# Side-chain swaps in a nanobody against a DUF4936 protein

The starting design is a 119-residue nanobody that sits on a mostly helical surface of a DUF4936 family protein from Bacillales. Every structure and effect described here is computed, and none rests on a binding measurement.

Target sequence, possibly one domain of the protein: MLTVFIEYKLDTEKRSHALRLLTSMAGRMEAMGAHQYRLMEGLDQPGLFVETFEVETVQIYEEIKANRLADQDFCDCISGGAAKLHVWAFRPA

Starting nanobody: EVQLVESGGGLVQPGGSLRLSCAASGFTFSVSLMSWVRQAPGKGLEWVATIYPKKGRTDYVDSVKGRFTISRDNAKKSLYLQMNSLRAEDTAVYYCAKDVFDKPQFLSRGQGTLVTVSS

Backbone model:
Amino acid sequence: MLTVFIEYKLDTEKRSHALRLLTSMAGRMEAMGAHQYRLMEGLDQPGLFVETFEVETVQIYEEIKANRLADQDFCDCISGGAAKLHVWAFRPA
Amino acid sequence: EVQLVESGGGLVQPGGSLRLSCAASGFTFSVSLMSWVRQAPGKGLEWVATIYPKKGRTDYVDSVKGRFTISRDNAKKSLYLQMNSLRAEDTAVYYCAKDVFDKPQFLSRGQGTLVTVSS
């Protein structure tokens, strides 16, 4: 089981649109094979978001990463665009 | 390498039905998001439907909702599109695609199969 983190800062002017897109993100990620999805905003960093979830395989992680980086409508809401959508996976230590 | 082979196109009357198939190889089909896109004569690519690998999730363009059904068989590495109540505006080359979302121009797709809906 791998833990995935997706981190980005939303463009302030596009926050409302991004939050609407994020209302369906848990269902989308679960349909890609994610478990225990959580969406969080930075306590001391307004507009900084982290999504976290678990996946069973590297291959599921790679499919999700590719899908998220190709999501133009969502990535246009990120300050700095798709290049600032940071996606990492971690194994248990 | 990704390989996708569409079949099942043909000439059909308005109101008729057709079932398209796509044979996939060269990637792990069972974890991949799969889509159908189409190109009408003289037009750009239009996204038609998407099926997710889990949870039975599907999405459709509004113009085909209730008429088309996307499905997959992971054991056969196959994608399907059941098209009912066909209309003249459904005339297009239909392509099977891997990882299409909102950017059909960046897709891995096959050669396509022609669907003609005409009296």

Numbering is sequential along each chain, with no antibody scheme. In the binder's CDR1, Val31 rests on target Ile60 and Leu33 on target Met32. CDR2 residues Tyr52, Pro53, Lys54, Lys55 and Arg57 gather around target Ala31 and Met32. In CDR3, Lys98 forms a salt bridge with target Glu63, while Asp99 and Asp102 lie near like charges, the target's Glu63 and Asp71 respectively.

Each variant makes one swap in the binder and is compared with the best design so far.

## Asp102→Ser

Predicted affinity is lower with Asp102→Ser. Serine hydrogen-bonds to target Asp71 and meets Met25, but gives up aspartate's bond to the target's Asp73 backbone. The pose shifts, and binder Lys54 loses its backbone bond to target Ala31. These losses may outweigh the relief of charge repulsion.

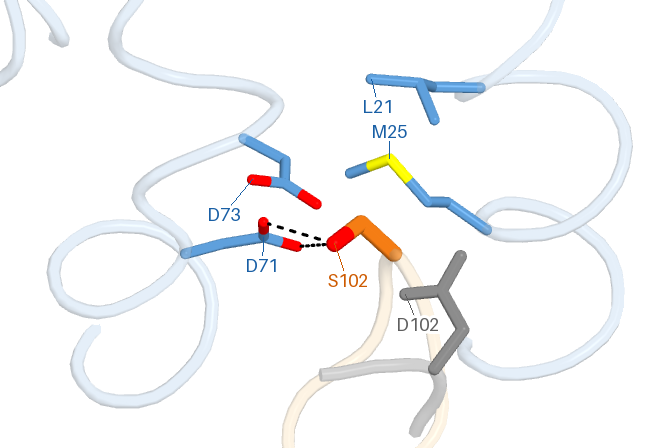
Asp102→Ser near target Met25, Asp71 and Asp73 (blue), with the old side chain gray, the new one orange and the old binder laid onto the new pose. These views use one predicted model apiece and draw its polar contacts as dashes; the description keeps to bonds found in a majority of the models.

## Lys54→Met

Lys54→Met is predicted to be helpful. Methionine keeps the backbone hydrogen bond to target Ala31 and the contact with Gly33, and also reaches target Met32. A flexible, uncharged chain plausibly suits this nonpolar patch better than lysine does. This variant becomes the best design so far.

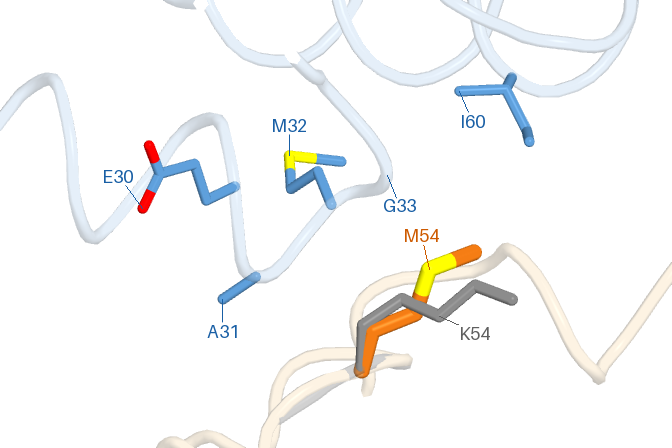
Lys54→Met beside target Ala31, Met32 and Gly33.

## Lys103→Val

Lys103→Val is expected to hurt badly. Lysine only grazes target Ala70, yet the valine variant cannot be placed reliably on the target. So light a contact does not explain the loss.

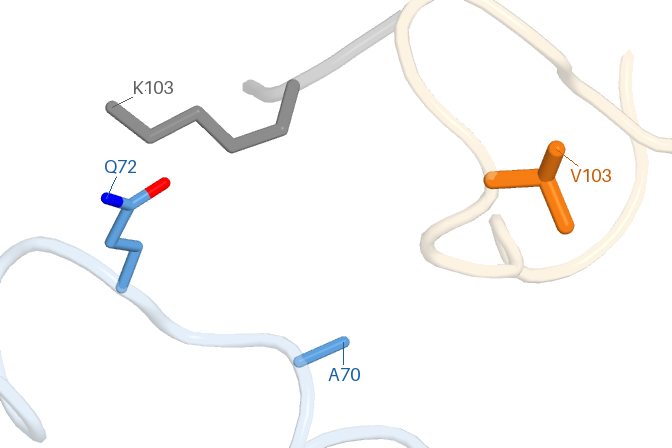
Lys103→Val, overlaid on the earlier pose, near target Ala70 and Gln72.

## Lys55→His

With Lys55→His, predicted affinity is lower. Histidine exchanges lysine's contact with target Ala31 for a hydrogen bond to the Glu30 backbone. Elsewhere, binder Tyr52 loses its hydrogen bond to target Arg28, while CDR3 gains contacts that include a salt bridge. New polar bonds need not add up to a better interface.

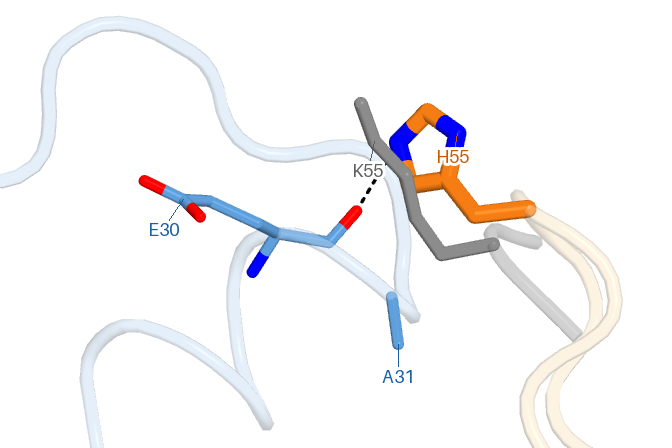
Lys55→His beside target Glu30 and Ala31.

## Val31→Thr

Val31→Thr is predicted to be very harmful. Valine lies against target Ile60, whereas threonine yields no dependable pose. The two are similar in shape, so the likely cost is putting a hydroxyl where a methyl group meets a hydrophobic surface.

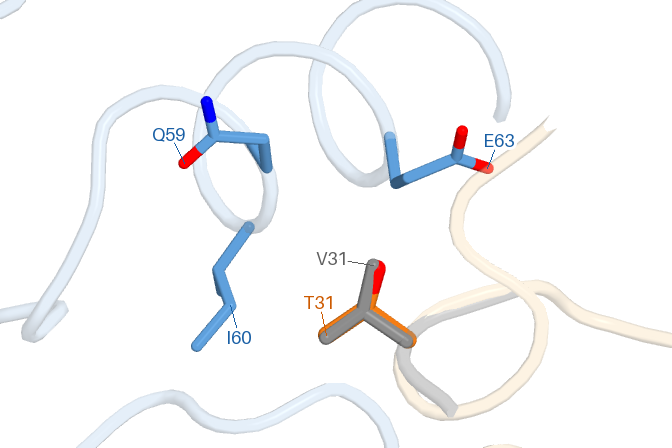
Val31→Thr, overlaid on the earlier pose, near target Gln59, Ile60 and Glu63.

## Met54→Leu

Predicted affinity is far lower after Met54→Leu. Methionine fits along target Ala31, Met32 and Gly33, but with leucine the binder's placement becomes uncertain. Hydrophobicity alone seems insufficient here, and the site may need an unbranched chain, which methionine and lysine both have.

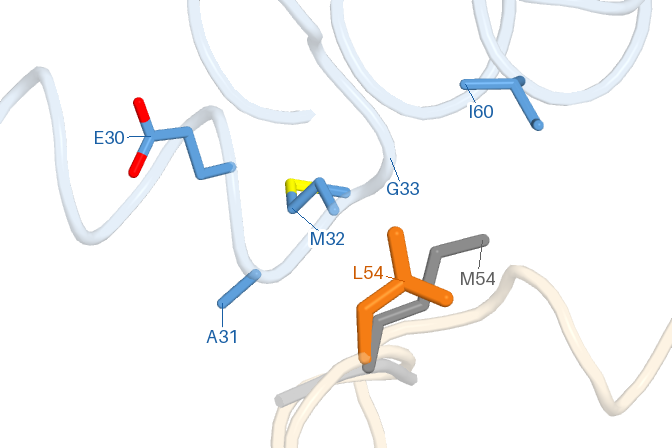
Met54→Leu, overlaid on the earlier pose, beside target Ala31, Met32 and Gly33.

## Ser32→Gly

Ser32→Gly is expected to hurt. Either residue only brushes target Glu63, but the pose moves, breaking binder Tyr52's hydrogen bond to target Arg28 and binder Lys55's contact with target Ala31. Glycine may loosen CDR1 enough to disturb the neighboring loop.

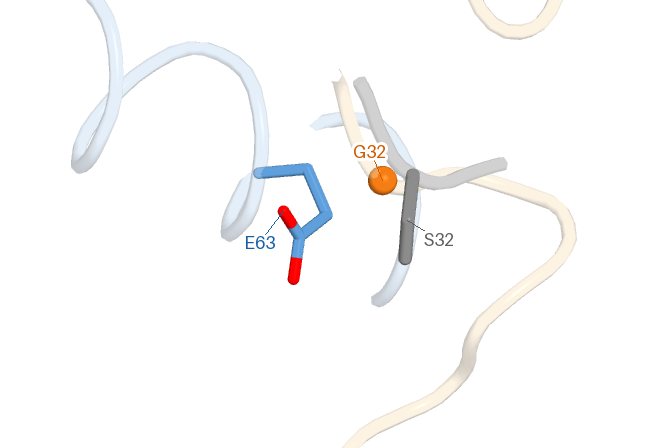
Ser32→Gly near target Glu63.

## Arg57→Ala

The Arg57→Ala variant has much lower predicted affinity. Arginine lies across target Arg28 and Ala31, while alanine scarcely reaches Ala31. Binder Tyr52 also loses its hydrogen bond to Arg28. A new salt bridge from binder Lys55 to target Glu30 apparently cannot replace the surface that the long side chain covers.

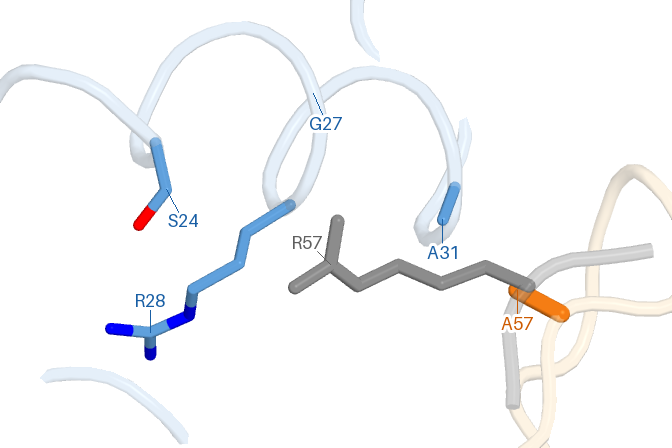
Arg57→Ala near target Gly27, Arg28 and Ala31.

## Asp99→Lys

Asp99→Lys is expected to help. In the best design so far, aspartate has no consistent partner, whereas lysine reaches target Ala70. Binder Leu33 and Phe101 gain contacts with target Asn67 and Leu69 respectively, although binder Tyr52's hydrogen bond is lost. Removing a negative charge near an acidic surface may account for the gain. Lys99 is carried forward with Met54.

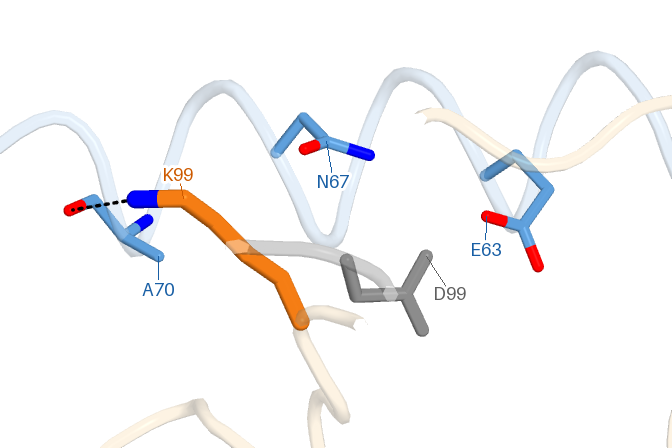
Asp99→Lys near target Glu63, Asn67 and Ala70.

## Arg57→Tyr

Arg57→Tyr is predicted to be harmful. Tyrosine keeps the contact with target Ala31 but not with Arg28. Arginine's fit against that target residue seems worth having even though it brings like charges together.

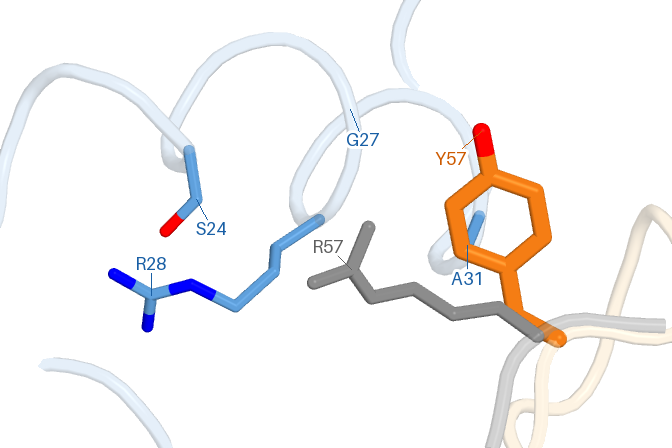
Arg57→Tyr near target Gly27, Arg28 and Ala31.

## Arg57→Gln

Predicted affinity is far lower with Arg57→Gln. Glutamine likewise holds target Ala31 and loses Arg28. Binder Met54 parts from target Ile60, and binder Lys55 trades target Ala31 for a salt bridge with Glu30. Alanine, tyrosine and glutamine all forfeit the Arg28 contact, and tyrosine's bulk may compensate in part.

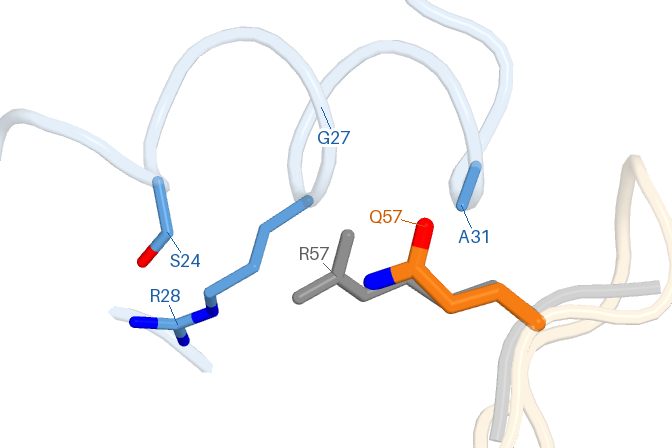
Arg57→Gln near target Gly27, Arg28 and Ala31.

## Leu33→Val

Leu33→Val is expected to hurt. Leucine spans target Met32 and Asn67. Valine keeps Met32 and its backbone gains a hydrogen bond to target Glu63, but it loses Asn67. The shorter side chain probably fills this space less well.

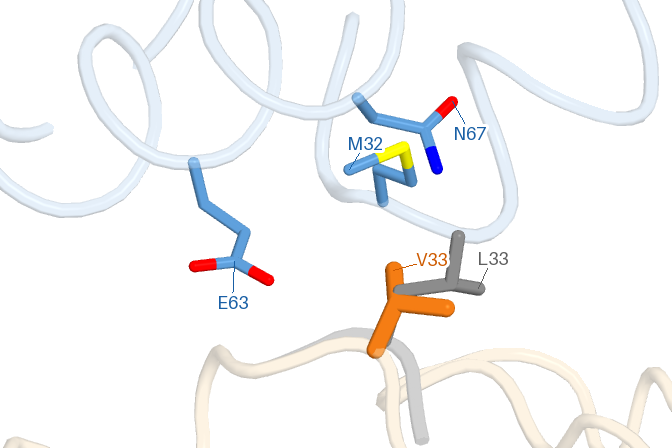
Leu33→Val among target Met32, Glu63 and Asn67.

## Tyr52→Ser

Tyr52→Ser is predicted to be severely harmful. The ring covers target Arg28, Ala31 and Met32, and with serine no convincing pose emerges. Since the best design so far already lacks this tyrosine's hydrogen bond, the lost aromatic surface is the likelier cause.

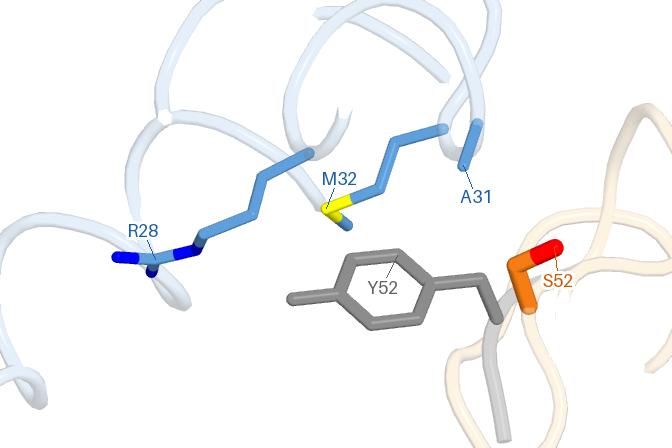
Tyr52→Ser, overlaid on the earlier pose, beside target Arg28, Ala31 and Met32.

## Pro53→Ala

After Pro53→Ala, predicted affinity is much lower. Proline sits against target Met32, while alanine makes only a glancing contact with target Ala31. Proline's ring may both supply nonpolar surface and hold CDR2 in shape.

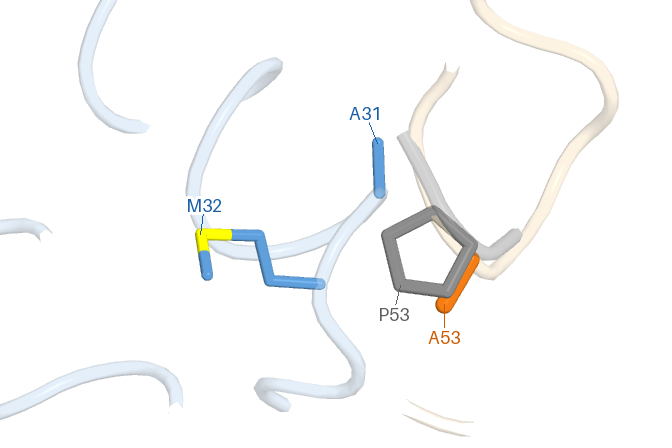
Pro53→Ala beside target Ala31 and Met32.

## Lys99→Gly

Predicted affinity is higher with Lys99→Gly. Glycine gives up target Ala70 and only skims Asn67, but binder Val100 now meets target Ala70 and Asp71. Binder Phe101 trades target Leu69 for Arg28, and binder Leu33 loses target Asn67. Glycine's backbone freedom may let its neighbors settle better than either charged residue allows. Gly99 is kept.

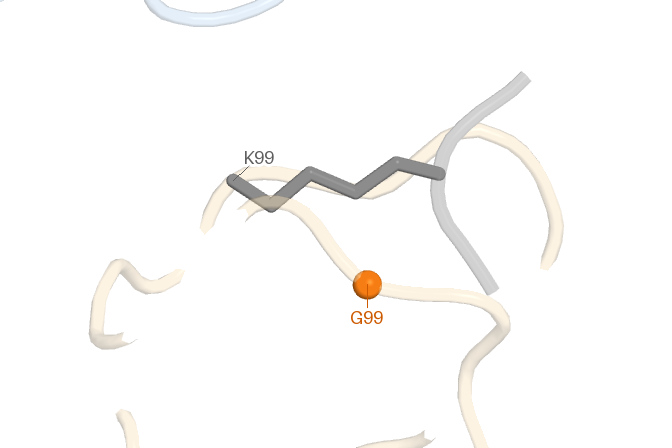
Lys99→Gly, with the old binder laid onto the new pose and no target residue close enough to draw.

## Lys98→His

Lys98→His is predicted to be helpful. Lysine's salt bridge with target Glu63 gives way to a hydrogen bond and close packing with the same residue. The backbone of binder Leu33 also bonds to Glu63, while binder Phe101 leaves target Arg28. The compact ring may accommodate the glutamate more snugly. His98 joins the best design so far.

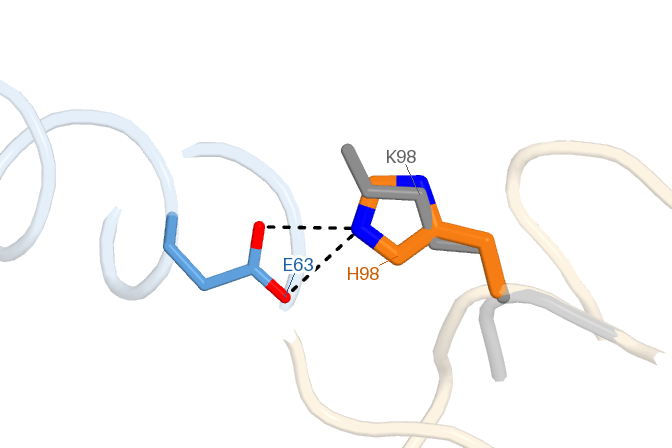
Lys98→His beside target Glu63.

## Leu107→Ile

Leu107→Ile is predicted to be harmless, with no clear benefit. Isoleucine keeps target Ala66 and adds Asn67, and further contacts appear, including a salt bridge from binder Asp102 to target Arg28. The contacts do not explain why the outcome stays about level. Leu107 is retained.

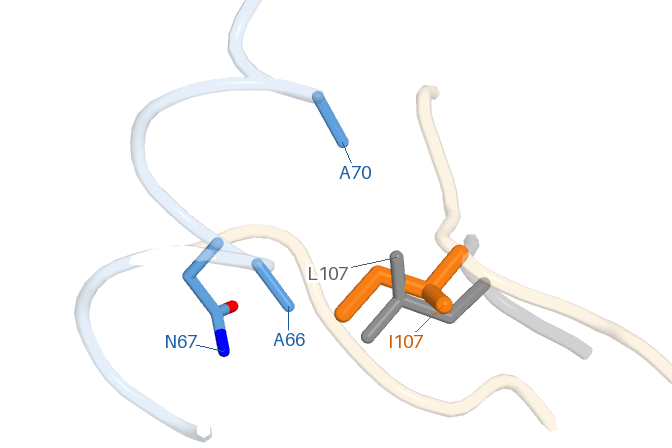
Leu107→Ile near target Ala66, Asn67 and Ala70.

## The final design

The best design overall carries Lys54→Met, Lys98→His and Asp99→Gly. Its predicted affinity is far higher than that of the start, and its interface is modelled with confidence.

Final nanobody: EVQLVESGGGLVQPGGSLRLSCAASGFTFSVSLMSWVRQAPGKGLEWVATIYPMKGRTDYVDSVKGRFTISRDNAKKSLYLQMNSLRAEDTAVYYCAHGVFDKPQFLSRGQGTLVTVSS

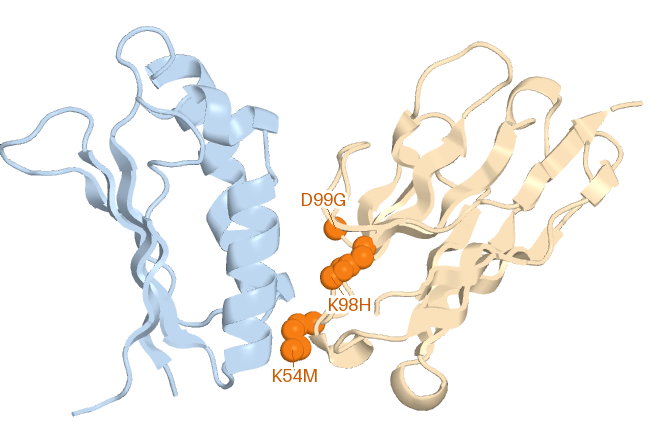
The final complex, with the target pale blue, the binder pale orange and side chains that differ from the start as orange spheres.

## What this target wants from a binder

The predictions favor close, largely nonpolar coverage of target Ala31 and Met32. On the binder, that means an aromatic ring at 52, proline at 53, unbranched methionine at 54 and leucine at 33. The long chains of Lys55 and Arg57 extend the coverage to target Glu30 and Arg28, while nonpolar Val31 suits target Ile60.

Along the target's acidic stretch from Glu63 to Asp73, the predictions favor binder His98 against Glu63 and glycine at 99, with Val100 and Phe101 supplying nonpolar contact. They also favor keeping binder Ser32, Asp102 and Lys103, the last of which forms a salt bridge with target Asp71 in the final model. Position 107 accepts leucine or isoleucine.

By these predictions, the swaps to avoid add polarity at 31, introduce branching at 54 or shrink the side chains at 33, 52, 53 and 57. An extra hydrogen bond or salt bridge is not, by itself, a reason to expect higher affinity.